The target was the HTH-type transcriptional regulator Xre from Clostridium, possibly just one domain of it.

Target sequence: MIKNNLKKLRGDLSQKTIADYVGITQQQYSNIERGDRIPSFGVALKLSHFFKKPIEEIFFTIIDNKQLSRTKRREAI

Starting nanobody (VHH), numbered sequentially rather than by an antibody scheme: QVQLVESGGGLVQAGGSLRLSCTASGRTSSVERMAWFRQAPGKERDRVSAILLHLGLPWYHDSVKGRFTISRDNAKNTVYLQMNSLKPEDTAVYYCAAWEYGGDGTESGYAYWGQGTQVTVSS

Here is the predicted structure of the unmutated complex.
């Protein structure tokens, strides 16, 4: 699962301010901030530029053990 | 350690203009945003405008959009607030503030503040 720290990075800026910069709607940005949607690569790059942070400092992942388990099951047949 | 010095406040008639300046000194390389706040007597301190320094990207409170313009001069470590079409409701002490993201221990933080400059708009 991909997590993010966008709410902390946003601080006192509005969601609309960031959404306008990256070229998406405020609702689309809100969905990304909540983790309900993964941003496109282009949006992620614009967020990286907006916050002056590498993408991996904004978006991070935990190894998904369920994905590894699914792969093993498929290979066992 | 960042010091902020405001200037440009004063008394002006309604419809008039003032330009506020805020110059930062010290370890300014860690400052990501600068903002203007204002506080009228008996009211909470409100954000008026902010600027993201590396992009020059401004933000404005709805009450000042179209009348106020924030700008920066990174070479002088200075931000400006051009205030046009001033109203009596704009009367307040105006504070410059500077944001550091690494101001850990708070949720978000304007860590540095100036002393404030009085703006008075007479009708």
């Amino acid at each position: 699962m991909i997590k993010n720290n966008l709410k902390k990075l946003r601080g006192d800026l509005s969601q609309k301010t960031i959404a306008d910069y990256v070229g998406i709607t405020q609702q689309q940005y809100s969905n990304i901030e909540r983790g309900d949607r993964i941003p496109s690569f282009g949006v992620a790059l614009k967020l990286s530029h907006f916050f002056k942070k590498p993408i991996e400092e904004i978006f991070f992942t935990i190894i998904d053990n369920k994905q590894l388990s699914r792969t093993k099951r498929r290979e066992a047949i | 350690q960042v010091q902020l010095v405001e200037s440009g406040g004063g008394l002006v008639q309604a419809g008039g203009s003032l330009r506020l300046s805020c110059t930062a000194s010290g370890r300014t390389s860690s400052v990501e945003r600068m903002a203007w706040f204002r506080q009228a007597p008996g009211k909470e301190r409100d954000r008026v405008s902010a600027i993201l320094l590396h992009l020059g990207l401004p933000w404005y409170h709805d009450s000042v959009k179209g009348r106020f313009t924030i700008s920066r001069d990174n070479a002088k470590n200075t931000v400006y607030l051009q205030m046009n079409s001033l109203k009596p409701e704009d009367t307040a002490v105006y504070y410059c503030a500077a944001w550091e993201y690494g101001g850990d221990g708070t949720e978000s933080g304007y860590a540095y503040w100036g002393q404030g400059t009085q703006v008075t708009v007479s009708s």

All structures and binding effects described here were computed rather than measured, and experiments might show something different.

## Candidate 1: Y101L

The first swap, made with the starting design as the reference, was Y101L in CDR3, where the tyrosine rested against target L9. Predicted affinity was essentially unchanged. The leucine lost touch with L9 and only grazed target K53, which suggested that the ring contributed little in this setting.

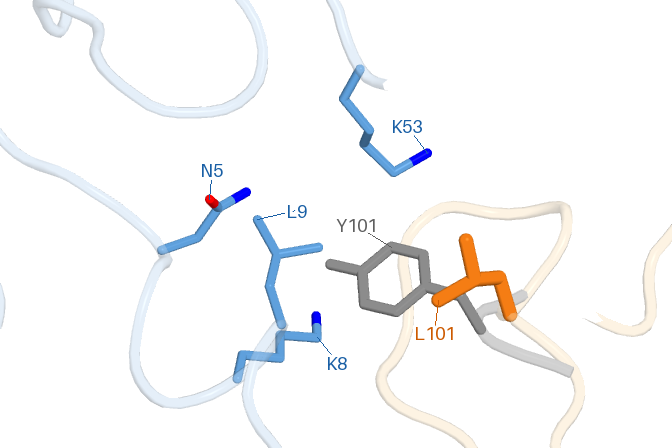
Y101L is shown near target N5, K8, L9 and K53, with the old side chain gray, the new one orange and target residues blue, as in all the close-ups. Each close-up shows one of several predicted models, with close polar atoms joined by dashes; the text goes by what most predictions agree on, which may be fewer bonds.

## Candidate 2: W99F

W99, also in CDR3, lay across G11 and D12 in a target loop. Swapping it for phenylalanine was predicted to be tolerated, with no clear gain or loss. The smaller ring kept G11 but no longer reached D12. Glycine leaves the backbone exposed for a flat ring to lie on, and either aromatic apparently served.

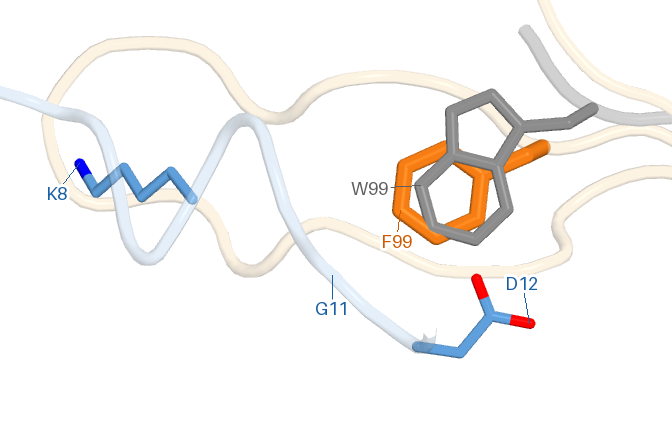
W99F is shown with target K8, G11 and D12.

## Candidate 3: S108Y

S108Y put a large aromatic at a CDR3 position whose serine had no consistent contact with the target. The predicted effect was neutral. The tyrosine did settle against the helical target residues K8 and L9, but that added contact brought no evident benefit, and the reference stayed as it was.

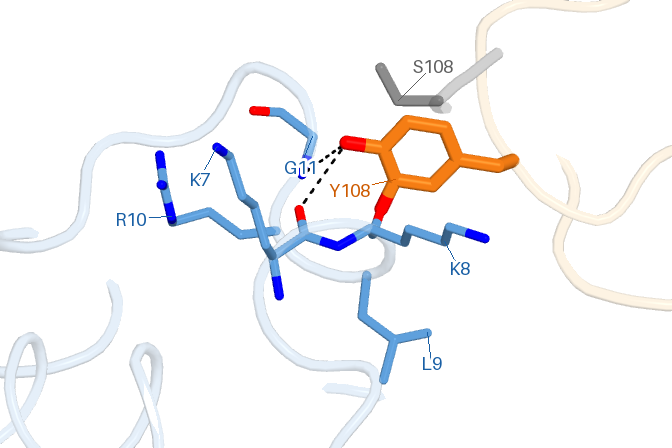
S108Y is shown beside target K7 through G11, with the old binder laid onto the new pose.

## Candidate 4: L52W and W59H

Both swaps were in CDR2, where L52 leaned on target F50 and W59 only brushed target S14 and T17. Together they were expected to hurt. The nanobody could not be placed reliably on the target, so there were no new contacts to read. A tryptophan may have been too bulky beside F50, but the two swaps could not be separated.

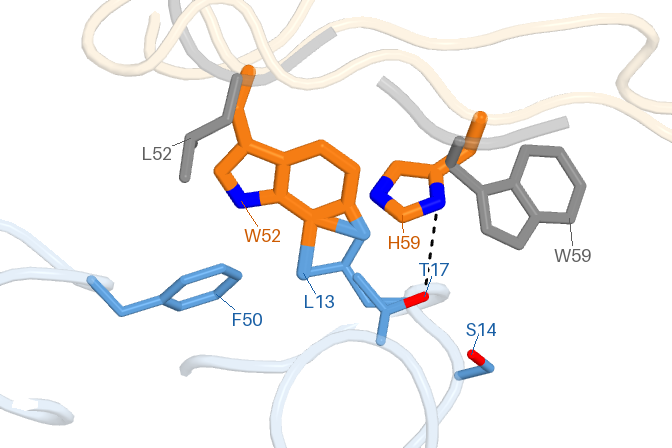
L52W and W59H are shown with target L13, S14, T17 and F50.

## Candidate 5: R33W and E107W

This candidate introduced tryptophans in CDR1 and CDR3. Binder R33 formed a salt bridge with target D12, hydrogen-bonded to the backbone of L9 and R10, and lay against L13, while binder E107 just skimmed target K8. Predicted affinity was lower, and the binding mode became uncertain. Tryptophan cannot replace the charge of an arginine or its spread of hydrogen-bond donors, which made position 33 the likelier culprit, although this pair alone could not establish that.

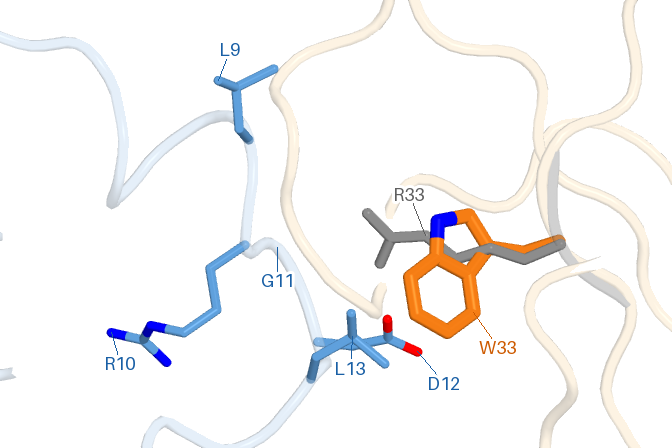
R33W is shown with target L9 through L13, with the variant laid onto the earlier design's pose.

## Candidate 6: L55F

L55 in CDR2 sat against the aromatic rings of target Y21 and F50, each carried on a helix. The swap to phenylalanine was predicted to be damaging, and no dependable pose emerged. Since both side chains are hydrophobic, shape was the probable issue: a larger, rigid ring may not have fitted where the branched leucine did.

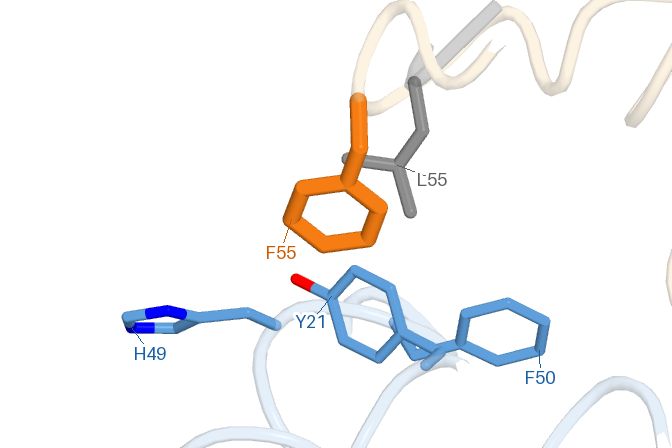
L55F is shown with target Y21, H49 and F50.

## Candidate 7: L52V and Y101D

Here the binder's L52, next to target F50, became valine, and its Y101, next to target L9, became aspartate. The pair left predicted affinity about where it had been. V52 touched target L13 instead of F50, and D101 formed a salt bridge with target K53. Either both swaps mattered little or a gain offset a loss. Exposed salt bridges often add little, because water already solvates both charges well.

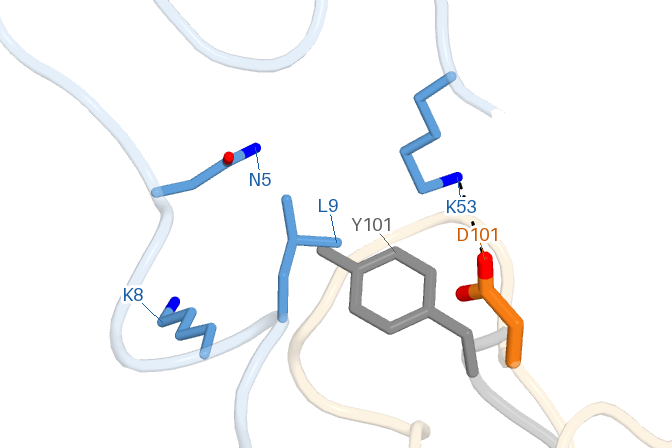
Y101D is shown with target N5, K8, L9 and K53.

## Candidate 8: E107W

This time E107, with its marginal contact to target K8, was swapped for tryptophan on its own. The change was expected neither to help nor to hurt. The indole spread over target N5, K8, L9 and K53, and binder Y101 picked up target K52, yet the broader footprint did not displace the reference. The result did point to R33W as the source of the predicted loss in candidate 5.

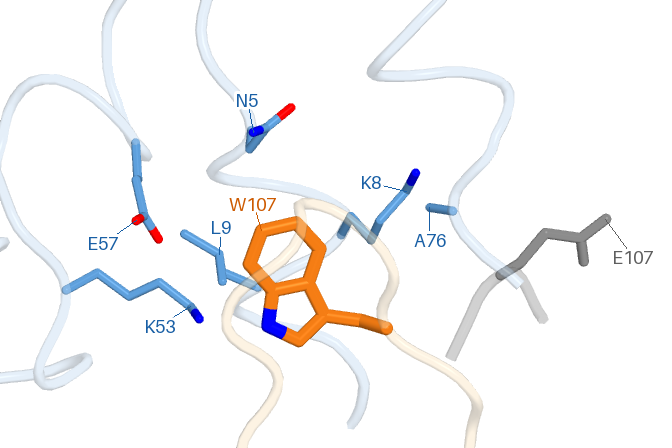
E107W is shown with target N5, K8, L9, K53, E57 and A76, with the old binder laid onto the new pose.

## Candidate 9: Y110N

Y110 in CDR3 both hydrogen-bonded to target D12 and pressed against it. For the swap to asparagine, the predicted effect was negative, and the complex had no trustworthy arrangement. Asparagine can donate hydrogen bonds too, but it is much shorter and has no ring. It probably could neither reach the aspartate nor help enclose it alongside the binder's R33 and framework R47.

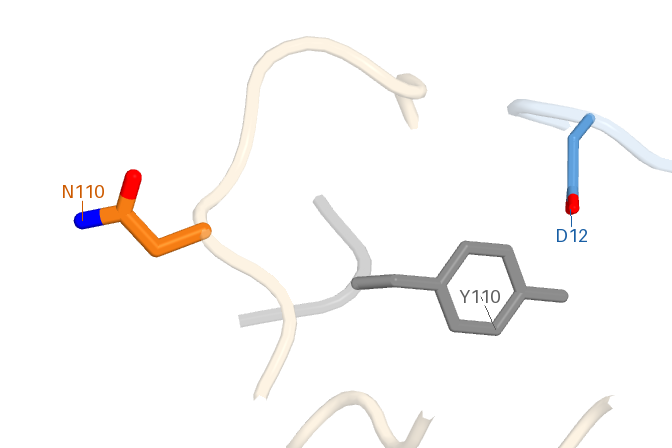
Y110N is shown with target D12, with the variant laid onto the earlier design's pose.

## Candidate 10: G105L and E107R

These two CDR3 swaps replaced a glycine that made no lasting target contact and the glutamate at the edge of target K8. Predicted affinity was higher, and this candidate became the reference, carrying both swaps forward.

L105 nestled against target N5, K8 and L9, where a leucine could cover both the L9 side chain and the aliphatic stem of the lysine. R107 had no persistent partner. The leucine therefore looked like the more direct contributor, though the charge reversal could have influenced the loop, and neither swap was tested alone.

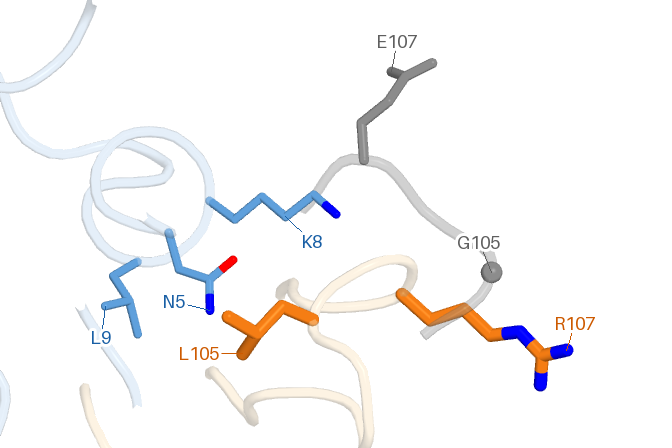
G105L and E107R are shown with target N5, K8 and L9, with the old binder laid onto the new pose.

## Candidate 11: L55V

On the new reference, L55V shortened the CDR2 leucine that contacted target Y21 and F50. It was predicted to be severely damaging, and left the docking unresolved. Valine is a carbon shorter and branches right beside the backbone, so it plausibly could not span both rings. With phenylalanine also disfavored, the site seemed particular about size.

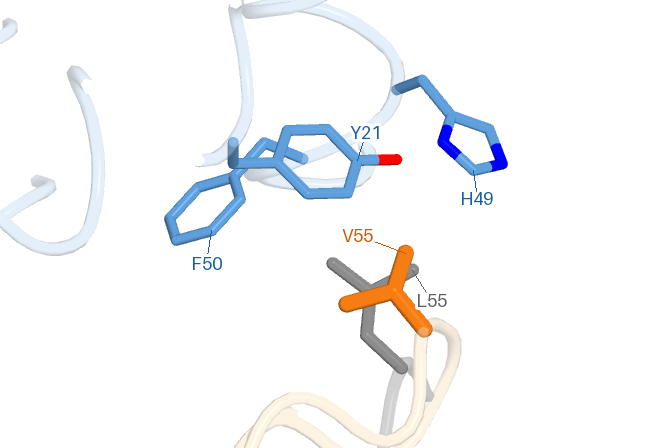
L55V is shown with target Y21, H49 and F50.

## Candidate 12: L105M

The recently acquired L105, lying against target N5, K8 and L9, was swapped for methionine. This was expected to hurt. The methionine found no stable contact, and binder Y101 lost a hydrogen bond to the target L9 backbone that it made in the reference. A flexible, unbranched chain may have held this part of CDR3 less well than the compact leucine, so hydrophobicity alone did not seem to be enough.

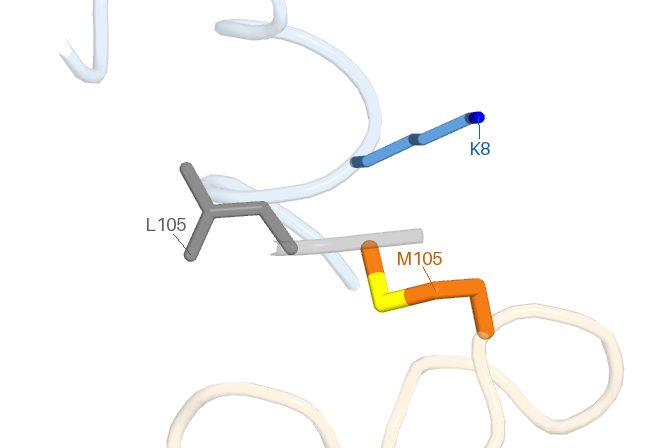
L105M is shown with target K8, with the old binder laid onto the new pose.

## Candidate 13: L55K

L55K put a positive charge in place of the leucine beside target Y21 and F50. Predicted affinity fell sharply, and the nanobody had no well-defined position on the target. Lysine can interact favorably with aromatic faces, but here its long, mobile chain presumably fitted poorly, and any burial of its charge would have been costly.

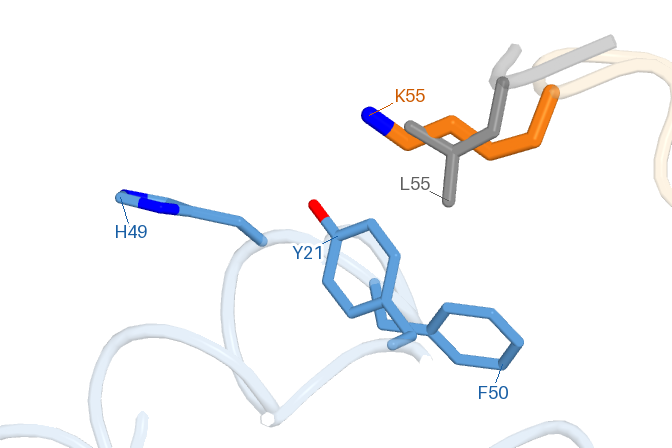
L55K is shown with target Y21, H49 and F50.

## Candidate 14: R33E and H54I

R33E reversed the charge of the CDR1 arginine that engaged target D12, L13 and the backbone of L9 and R10. H54I replaced a CDR2 histidine that hydrogen-bonded to the backbone of target H49 and F50 and lay against target K52. The combined predicted effect was negative.

The nanobody adopted a different pose, with E33 against target F41 and I54 only just reaching target E56. In the original pose, glutamate would have faced the like charge of D12, and isoleucine has no side-chain donor for the backbone. Either could have prompted the move.

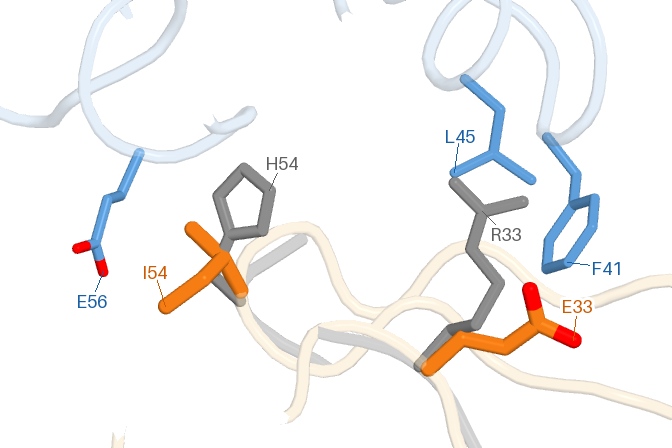
R33E and H54I are shown with target F41, L45 and E56, with the old binder laid onto the new pose.

## Candidate 15: Y101L

The swap from candidate 1 was repeated on the current reference, in which Y101 contacted target L9 and K53 and hydrogen-bonded to the L9 backbone. Predicted affinity was lower this time. L101 still touched L9 but had no hydroxyl for the hydrogen bond, and binder L105 lost its own contact with L9. Together with candidate 12, this suggested that Y101 and L105 supported each other, so a once dispensable tyrosine had come to matter.

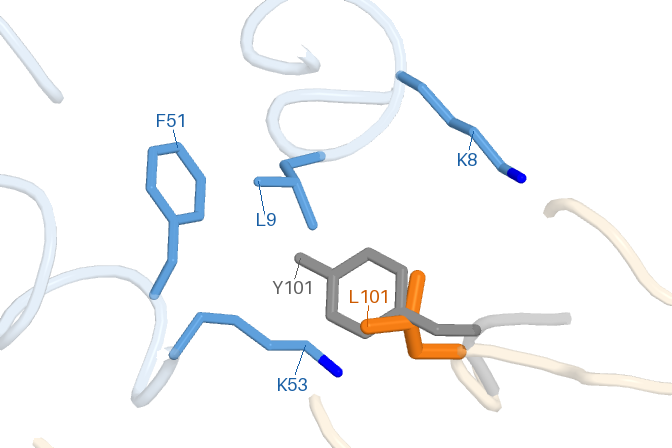
Y101L is shown with target K8, L9, F51 and K53.

## Candidate 16: W59E

W59 in CDR2 had no regular contact with the target in this reference. Swapping it for glutamate was predicted to be strongly advantageous, and the candidate became the new reference.

E59 fitted against target L13 and S14 and hydrogen-bonded to the S14 backbone and the side chains of S14 and T17. Here a target loop leads into a helix, an arrangement that commonly leaves backbone amides and hydroxyls available as donors. A carboxylate suits such a site, whereas the indole had no acceptor to offer.

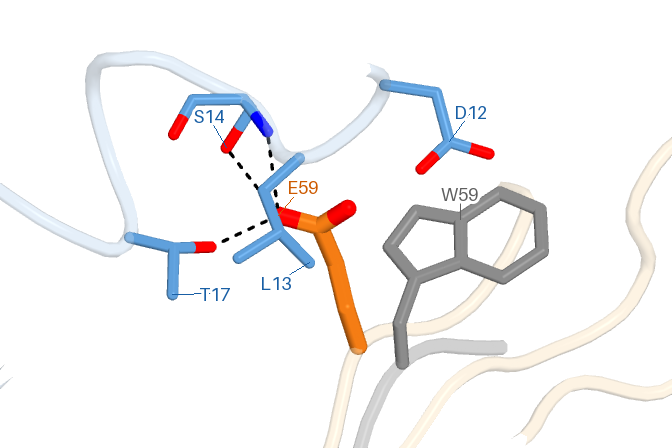
W59E is shown with target D12, L13, S14 and T17.

## Candidate 17: E32D

E32D shortened an acidic CDR1 side chain that made only glancing contact with target F51 and K53. It was expected to help, and was carried forward into the reference. D32 merely grazed target K52, while binder H54 lost its hydrogen bond to the target F50 backbone. The contacts did not explain the gain.

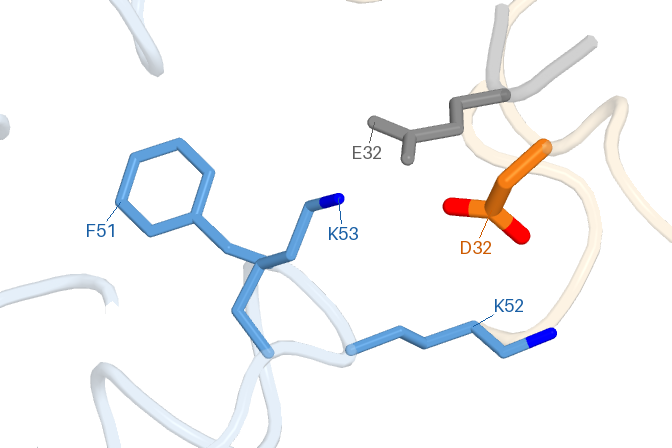
E32D is shown with target F51, K52 and K53.

## Candidate 18: E59W

E59W restored the original tryptophan in place of the glutamate that touched target L13 and hydrogen-bonded to S14 and T17. Predicted affinity was much lower. The tryptophan made only faint contact with S14 and T17, and although binder H54 regained its bond to the target F50 backbone, that did not compensate. The swap had now been tested in both directions, and both favored glutamate, most likely for its hydrogen bonds.

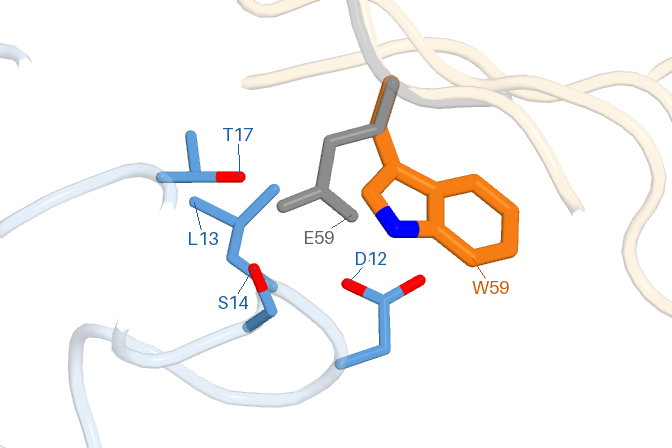
E59W is shown with target D12, L13, S14 and T17.

## Candidate 19: L55V

L55V was tried again, now with D32 and E59 present and the leucine still against target Y21 and F50. The predicted effect was negative, though less drastic than in candidate 11. A pose could be read this time: valine kept Y21 but lost F50, in line with its shorter reach. The hydrogen bonds from binder E59 may have helped hold the complex in place. The reference kept its leucine.

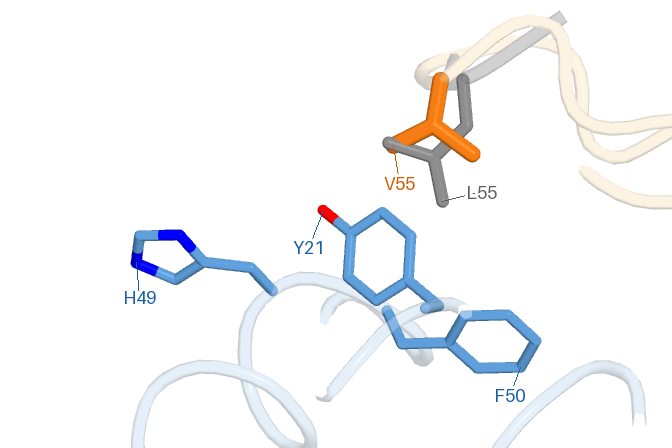
L55V is shown with target Y21, H49 and F50.

## The final design and what the target favored

The best design overall was candidate 17, which carried E32D, W59E, G105L and E107R. Its predicted affinity was far higher than that of the start, and its interface was modelled with confidence.

Final sequence: QVQLVESGGGLVQAGGSLRLSCTASGRTSSVDRMAWFRQAPGKERDRVSAILLHLGLPEYHDSVKGRFTISRDNAKNTVYLQMNSLKPEDTAVYYCAAWEYGGDLTRSGYAYWGQGTQVTVSS

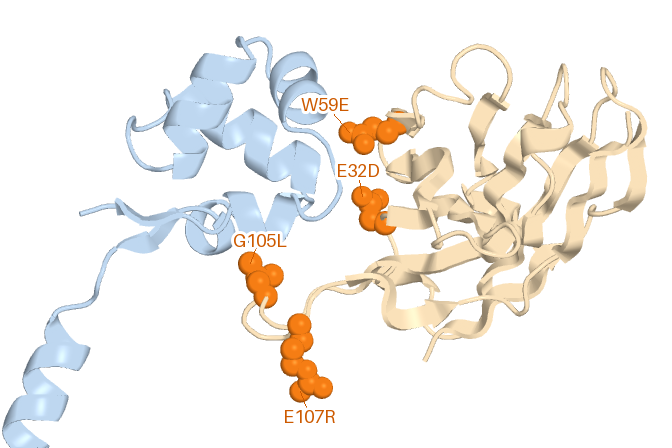
The whole final complex is shown with the target pale blue, the binder pale orange and the side chains that differ from the start as orange spheres.

The predictions favored a binder that surrounded target D12 with positive charges and hydrogen-bond donors. Binder R33 and R47 supplied salt bridges and backbone hydrogen bonds, Y110 supplied a long aromatic donor, and either tryptophan or phenylalanine at 99 covered the neighboring target G11. Next to this loop, target S14 and T17 called for an acceptor, and glutamate at binder position 59 gave the largest predicted gain.

Two hydrophobic patches completed the interface. Target Y21 and F50 favored leucine at binder position 55 over every alternative tried, flanked by binder L52 and L57, with H54 bonding to the target H49 backbone. L57, like R47, was never varied, so its role rested on contacts alone. Target N5, K8 and L9 favored leucine at 105 working with tyrosine at 101. Aspartate at binder position 32 was also preferred, for no evident structural reason.

The predictions argued against replacing R33, shortening Y110, altering the size or charge of L55, returning tryptophan to 59, or disturbing the pairing of Y101 and L105. Large aromatics at 107 or 108 added contact without predicted benefit. What this target appeared to reward was a side chain matched to the local shape and hydrogen-bond partners.